User: How does the starting design sit on its target?

Advisor: It is a nanobody against a Halorhodospira NUDIX hydrolase. Every structure and binding effect here comes from computation, not experiment.

Target: MPRAAAGTACCPEALRARLMGRAWPERGWRRSPGSPVPAAVLIALLEPQGASRILLTRRAGGLRDHPGQVSFPGGRVDPGDPTPEATALREAHEEVGLDPGVVHILGRLGRYHTGTGFVIQPVVAAVREPVAWSPCEGEVEAVFELPLERLREGRVDGEVRVPDPLGRVQRFPAMIHQEQLIWGATAGMLWQLREALQGIG

Starting design: QVQLVESGGGLVQPRGSLRLSCAASGFDIEDYVLSWYRQAPGKEREMVSTILGEGGVTNYSDSVKGRFTISRDNAKNTVYLHMNSLKPEDTAVYYCNAQNEVRSPWGQGTQVTVSS

Here is the predicted structure of the unmutated complex.
Amino acid sequence: MPRAAAGTACCPEALRARLMGRAWPERGWRRSPGSPVPAAVLIALLEPQGASRILLTRRAGGLRDHPGQVSFPGGRVDPGDPTPEATALREAHEEVGLDPGVVHILGRLGRYHTGTGFVIQPVVAAVREPVAWSPCEGEVEAVFELPLERLREGRVDGEVRVPDPLGRVQRFPAMIHQEQLIWGATAGMLWQLREALQGIG
Amino acid sequence: QVQLVESGGGLVQPRGSLRLSCAASGFDIEDYVLSWYRQAPGKEREMVSTILGEGGVTNYSDSVKGRFTISRDNAKNTVYLHMNSLKPEDTAVYYCNAQNEVRSPWGQGTQVTVSS
């Protein structure tokens, strides 16, 4: 039985089984009237050399809205997207040049309801081939990769308070990795991924 | 009405110090991630420092680490940037930004000029 070094890699087949084997709770904001805007993100586990890393992007610092925010590649569902998987792959290709042909879909995590009216379907995937990133200028300032070991450690660098419209407070863990602050929806999805990875070596 | 107003910029000599303030109105800074950004002539706006709301965890760009300190005073609804050991390379317009999942308001900026 093959054993990866603890914390450095993930068995995609075991993760696929885990993702299919349970329902993952939805999270985020509770919305008042209005139809949520569907979206999807790609949680890509990059494994070209046996150590898993998680693909992330950072928005340009000069943007009007959410400058410098760290997120997974992703965006709104377009009329031609047949599935959330199609949306996630299309957006990743557009934003960072990830070829859909090298991406192996593993499953889904629970949807995240944003404070801005989006409902995000996280799509978990594996990429076993090396990728040369091609960030979309003006939209993505940087691509970076979070080591799986950093997520498995579970070290929280702080918390961010997010009040809901009823005045109740949700608290999200925040992580700092190489000057990148990860919080909000992205941190919430990462923590659910961490839960899915429990016991998978 | 949501507003951030920076102040405290000016002309300073190299190795000098300066304190920037960013006063918020229309929202409580405790509920936001607060950041300072800067933009030098001909360059893109870059992150300088960030402070989380509760607990006060801070983060700094490598170019300012050890020289600048971000802090907040929730009672005054104000965030600060204490700038020490200033260099000509720190010359820029400094902007305050606050973010939560819904809003990300910017201030109008304050000029910091470090004479050469």
């Amino acid at each position: 039985m093959p054993r990866a070094a603890a914390g450095t890699a993930c068995c995609p087949e075991a993760l696929r089984a885990r993702l299919m084997g349970r329902a993952w709770p939805e999270r985020g904001w509770r919305r008042s009237p209005g139809s949520p805007v569907p979206a999807a993100v790609l949680i890509a586990l990059l494994e070209p050399q046996g150590a898993s890393r998680i693909l992330l992007t950072r928005r340009a610092g000069g943007l009007r809205d959410h400058p410098g925010q760290v997120s997974f590649p992703g965006g709104r569902v377009d009329p031609g997207d047949p599935t959330p998987e199609a949306t996630a792959l299309r957006e990743a290709h557009e934003e960072v040049g990830l070829d859909p042909g090298v991406v192996h879909i593993l499953g889904r995590l629970g949807r995240y309801h944003t404070g801005t009216g989006f409902v995000i379907q996280p799509v978990v995937a594996a990429v076993r081939e090396p990728v040369a990133w091609s960030p979309c200028e003006g939209e993505v300032e940087a691509v970076f990769e979070l080591p799986l070991e950093r997520l498995r450690e579970g070290r929280v660098d702080g918390e961010v308070r997010v009040p809901d419209p009823l005045g109740r407070v949700q608290r999200f863990p925040a992580m700092i990795h190489q000057e990148q602050l990860i919080w909000g929806a992205t941190a919430g999805m990462l923590w659910q991924l961490r839960e899915a990875l429990q016991g998978i070596g | 009405q949501v507003q951030l107003v920076e102040s405290g910029g000016g002309l300073v000599q190299p190795r000098g110090s300066l304190r920037l303030s960013c006063a918020a109105s229309g929202f409580d800074i405790e509920d936001y991630v607060l950041s300072w950004y800067r933009q030098a002539p001909g360059k893109e706006r870059e992150m300088v420092s960030t402070i989380l709301g509760e607990g006060g965890v801070t983060n700094y760009s490598d170019s300012v680490k050890g020289r600048f300190t971000i802090s907040r005073d929730n009672a005054k609804n104000t965030v600060y940037l204490h700038m020490n050991s200033l260099k000509p390379e720190d010359t820029a317009v400094y902007y305050c930004n606050a973010q939560n999942e819904v809003r990300s308001p910017w201030g109008q900026g304050t000029q910091v000029t470090v004479s050469s």

Numbering is sequential along each chain. The binder's CDR1 and CDR2 loops cover target strands around Arg161 and Ile176. Its CDR3 and framework meet the target loop carrying His66 and Pro67, and CDR3 also reaches target Trp29 and Trp183.

User: Could tyrosine in place of Asp31, with leucine in place of Val57, give a tighter hold?

Advisor: Yes, a tighter hold is predicted, and this becomes the working design. In CDR1, Tyr31 trades a salt bridge with target Arg161 for packing against Arg161 and Pro163. In CDR2, Leu57 keeps target Asp157 and also reaches Gly158 and Ile176. Either edit could be responsible.

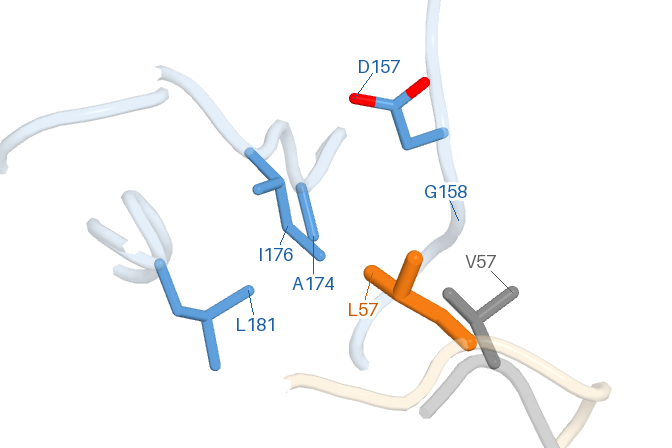
Leucine (orange) in place of Val57 (gray), with target residues including Asp157, Gly158 and Ile176 in blue. In every panel, a dashed line is a polar contact in that particular model; the discussion ignores those that don't recur across predictions.

User: Does lysine in place of Ser104 weaken or strengthen the association?

Advisor: It is predicted to weaken it. This CDR3 serine hydrogen-bonds to the backbone of target Arg64 and His66. Lysine instead forms a salt bridge with target Asp65, apparently a poor exchange.

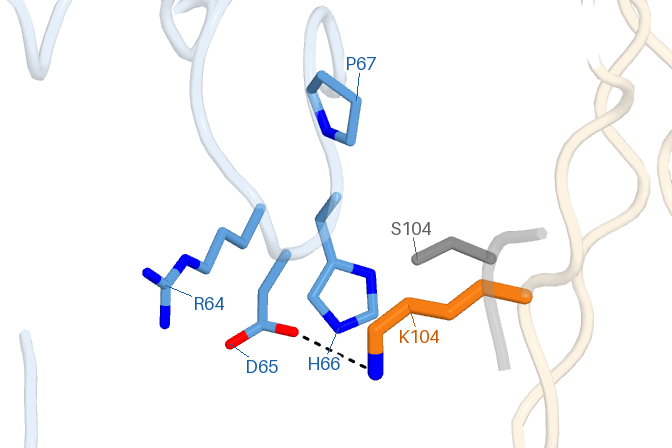
Lysine in place of Ser104, beside target Arg64, Asp65 and His66.

User: Evaluate valine in place of both Tyr31 and Thr58: better, worse or equivalent?

Advisor: A far worse predicted binder. Val31 keeps target Pro163 but loses Arg161, while position 58 only grazes target Ile176 either way. That points toward the missing ring without isolating it.

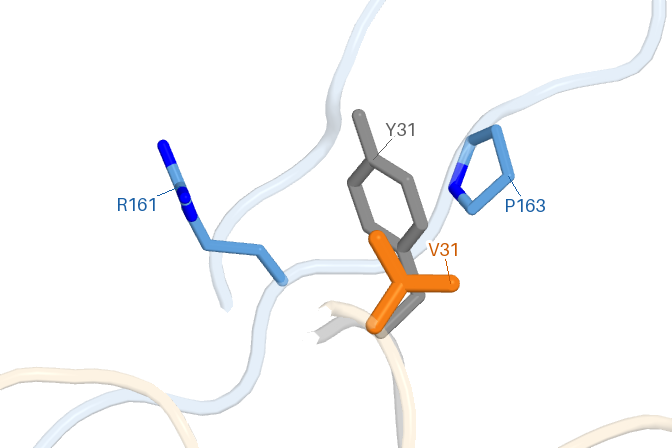
Valine in place of Tyr31, beside target Arg161 and Pro163.

User: Does aspartate in place of Gln99 gain or lose affinity?

Advisor: It gains predicted affinity and joins the working design. This CDR3 position stays against target His66 and Trp183, but swaps a hydrogen bond to the Pro67 backbone for one to His66. A short carboxylate plausibly suits that histidine.

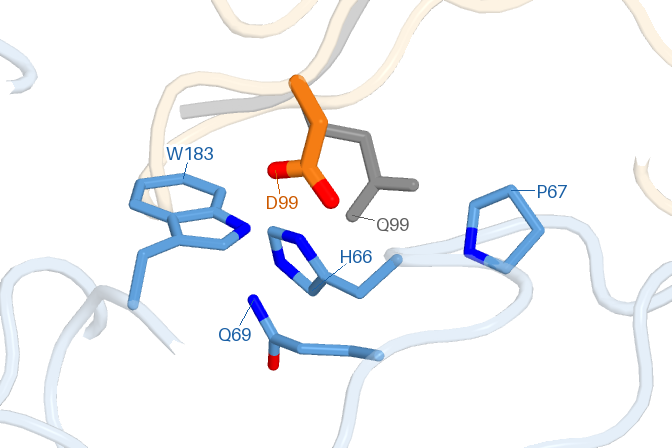
Aspartate in place of Gln99, among target His66, Pro67 and Trp183.

User: Could tryptophan in place of Tyr31 tighten the hold?

Advisor: No, the modelled hold is looser, so tyrosine stays. Tryptophan keeps target Arg161 and Pro163 and adds Val162 and Val169, so its contacts don't explain the loss.

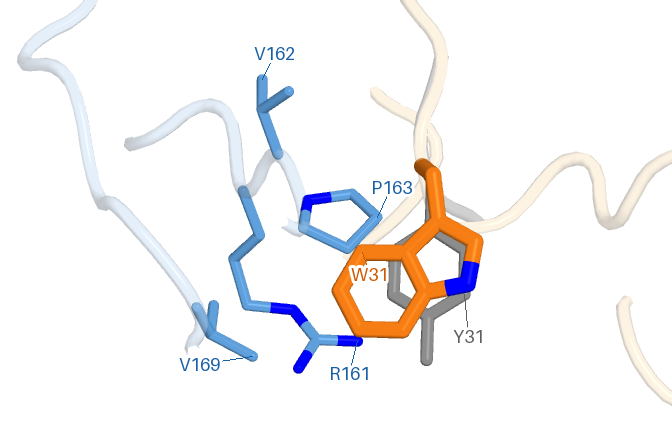
Tryptophan in place of Tyr31, near target Arg161, Val162, Pro163 and Val169.

User: Does tyrosine in place of Leu57 weaken or strengthen the association?

Advisor: It weakens the computed association. The ring reaches target Leu181 and hydrogen-bonds to the Glu179 backbone, but leaves Asp157. Binder Val33 and Leu52 both lose target Val160, suggesting that the bulk disturbs neighboring packing.

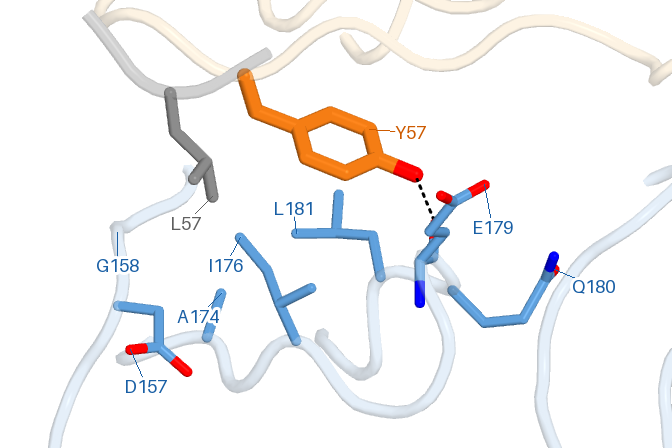
Tyrosine in place of Leu57, near target Asp157, Ile176, Glu179 and Leu181.

User: How do you rate methionine in place of Leu52, with aspartate in place of Asn59?

Advisor: Predicted binding is much worse. In CDR2, Met52 still touches target Val160 and Leu181, but Asp59 loses target Ile176 and a hydrogen bond to the Glu179 backbone. It also puts a negative charge beside that glutamate. Repulsion is a plausible cause, though methionine may contribute.

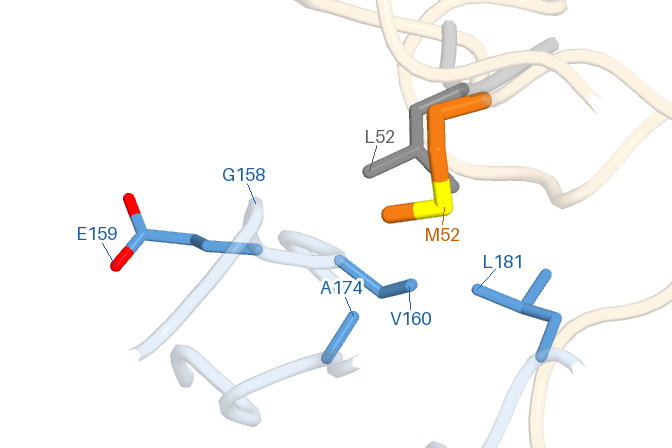
Methionine in place of Leu52, near target Val160, Ala174 and Leu181.

User: Is affinity gained or lost with glycine in place of Leu57?

Advisor: Predicted affinity falls sharply. Glycine makes a backbone hydrogen bond with target Asp157 but has no side chain to cover Ile176. Given the tyrosine result, this site seems to prefer a medium-sized hydrophobic residue.

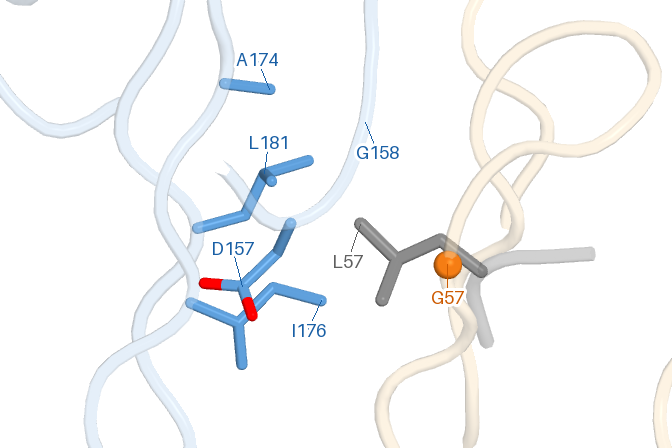
Glycine in place of Leu57, near target Asp157 and Ile176.

User: Could tryptophan in place of Leu57, with isoleucine in place of Asp99, give a tighter hold?

Advisor: No, a far looser one is expected. Like tyrosine, Trp57 leaves target Asp157 for Leu181. Ile99 touches target His66, Pro67 and Trp183, but its side chain cannot hydrogen-bond to the histidine. Both edits may hurt.

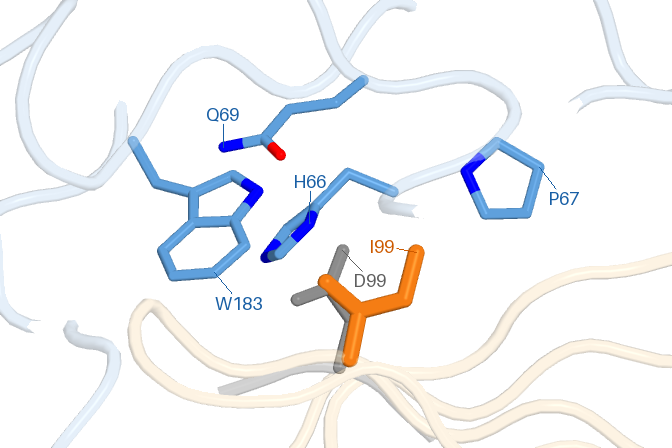
Isoleucine in place of Asp99, among target His66, Pro67 and Trp183.

User: Does tryptophan in place of Glu30, with leucine in place of Tyr31, weaken or strengthen the association?

Advisor: It greatly weakens the modelled association. Trp30 rests against target Arg161 without the glutamate's salt bridge, and Leu31 keeps only target Pro163. The arginine loses an acidic partner and the tyrosine ring together, so their shares are unclear.

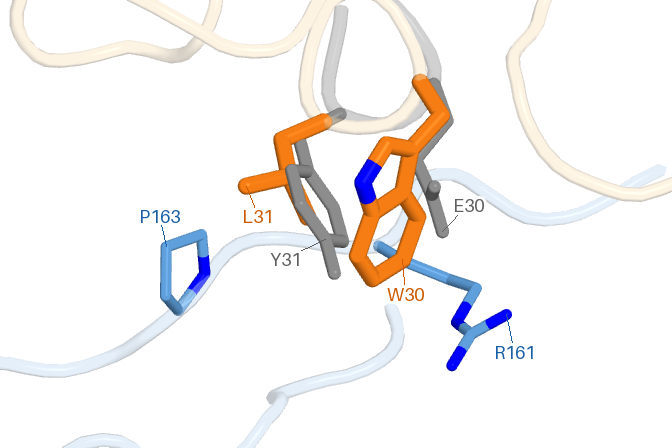
Tryptophan in place of Glu30 and leucine in place of Tyr31, beside target Arg161 and Pro163.

User: Evaluate serine in place of Tyr31, with alanine in place of Val33.

Advisor: A much worse binder, by prediction. Ser31 loses target Arg161, and Ala33 keeps target Trp183 but loses Val160. Binder Glu30 also drops its salt bridge. Shrinking both CDR1 side chains probably leaves this strand poorly covered.

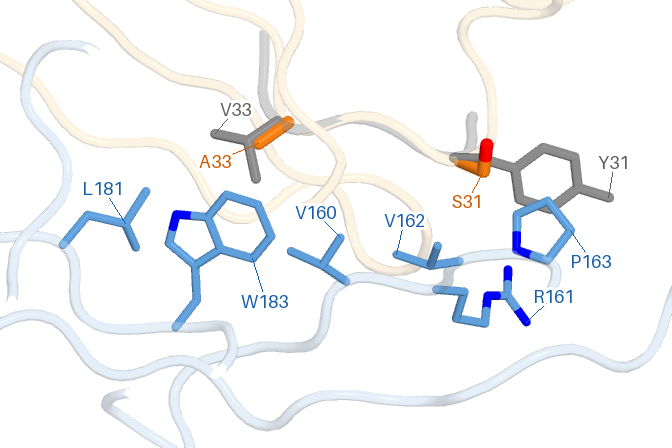
Serine in place of Tyr31 and alanine in place of Val33, near target Val160, Arg161, Pro163 and Trp183.

User: Does proline in place of Val33, with serine in place of Glu54, gain or lose affinity?

Advisor: It loses a great deal of computed affinity. Pro33 retains target Val160 and Trp183, while Ser54 in CDR2 gives up a salt bridge and hardly reaches target Arg161. The lost charge may matter, but proline could also strain the backbone.

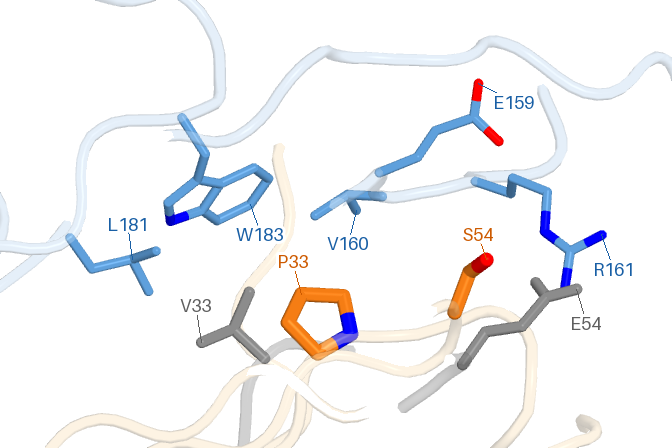
Proline in place of Val33 and serine in place of Glu54, near target Val160, Arg161 and Trp183.

User: Could threonine in place of Asn100 tighten the hold?

Advisor: No, the predicted hold loosens. This CDR3 position exchanges contact with target Val162 for a backbone hydrogen bond to target His66. Neighboring binder Glu101 loses packing against target Trp183, Gly184 and Ala185, suggesting an unfavorable shift of the loop.

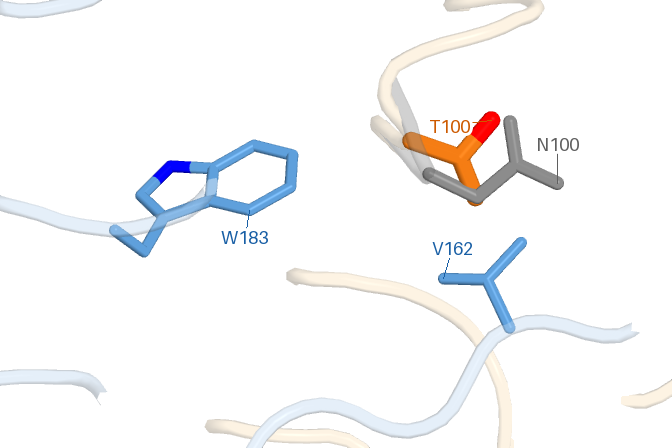
Threonine in place of Asn100, near target Val162 and Trp183.

User: Does alanine in place of Leu52, with threonine in place of Asn97, weaken or strengthen the association?

Advisor: The prediction is a far weaker association. Leu52 lies against target Gly158, Val160 and Leu181, whereas alanine only brushes the last two. In CDR3, Thr97 likewise retreats from target Pro67. Either gap could be costly.

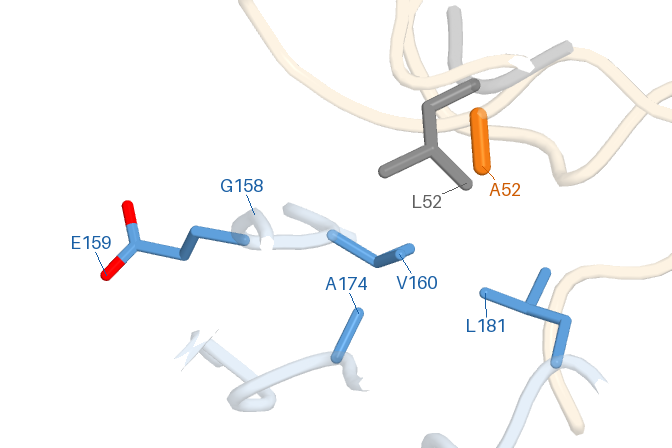
Alanine in place of Leu52, near target Gly158, Val160 and Leu181.

User: Evaluate alanine in place of Glu101, with isoleucine in place of Val102.

Advisor: A better predicted binder, and both CDR3 edits enter the working design. Glu101 hydrogen-bonds to target Trp29, His66 and Ala185 and sits against Phe172 and Trp183, while alanine keeps only Trp183. Ile102 meets target Trp29 and Gly115, as valine does. The contacts don't explain the gain. Removing a charge from aromatic surroundings may help, as may isoleucine's extra bulk.

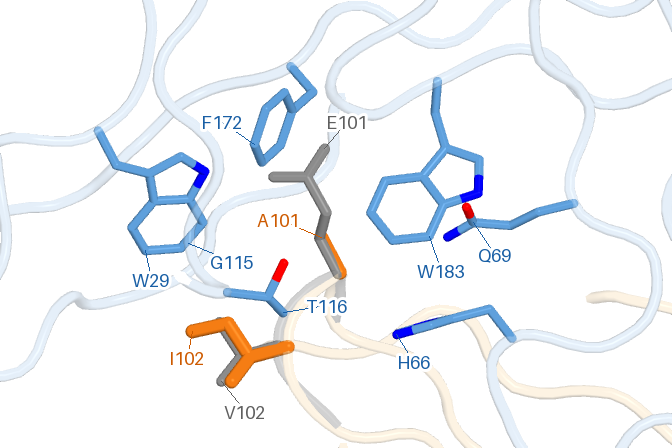
Alanine in place of Glu101 and isoleucine in place of Val102, near target Trp29, Gly115, Phe172 and Trp183.

User: Does leucine in place of Asp99, with phenylalanine in place of Ala101, gain or lose affinity?

Advisor: Predicted affinity drops steeply, and the modelled placement is too uncertain to assign contacts. Leucine's side chain cannot replace the hydrogen bond to target His66, and phenylalanine might crowd target Trp183, but both explanations are conjecture.

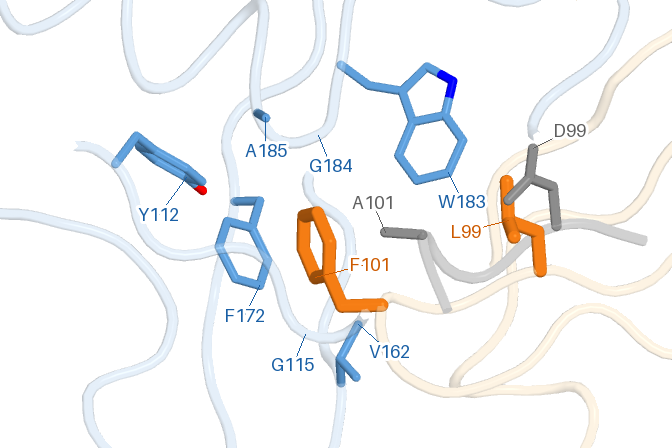
Leucine in place of Asp99 and phenylalanine in place of Ala101, with target residues including Phe172 and Trp183.

User: Which design is best overall?

Advisor: The one carrying Tyr31, Leu57, Asp99, Ala101 and Ile102. It is predicted to bind far better than the start, with a confidently modelled interface.

Final design: QVQLVESGGGLVQPRGSLRLSCAASGFDIEYYVLSWYRQAPGKEREMVSTILGEGGLTNYSDSVKGRFTISRDNAKNTVYLHMNSLKPEDTAVYYCNADNAIRSPWGQGTQVTVSS

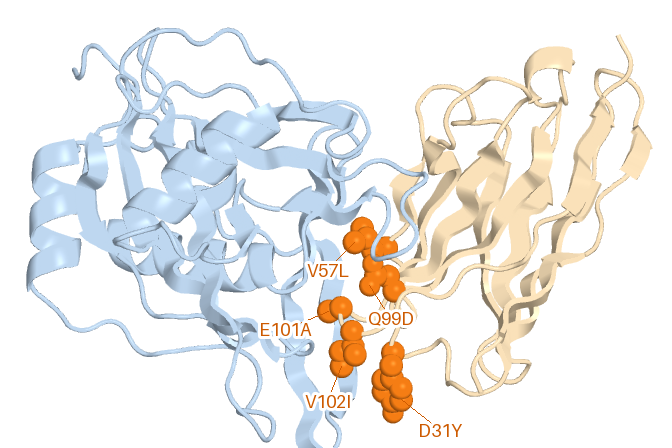
The final complex, with the target pale blue, the binder pale orange and the changed side chains as orange spheres.

User: What does this target want from a binder?

Advisor: The predictions favor surrounding target Arg161 with binder Glu30, Glu54 and Tyr31, and covering the nearby strands with medium-sized hydrophobic side chains: Val33, Leu52 and Leu57. At the target's His66 loop they favor short polar residues, Asp99 and Ser104. They also favor keeping Asn100, followed by small Ala101 against target Trp183 and hydrophobic Ile102 against target Trp29.

Single edits argue against tryptophan at binder position 31, tyrosine or glycine at 57, threonine at 100 and lysine at 104. Paired edits suggest, less certainly, avoiding smaller side chains at 31 and 52, an acid at 59, hydrophobic residues at 99, and loss of either glutamate beside target Arg161.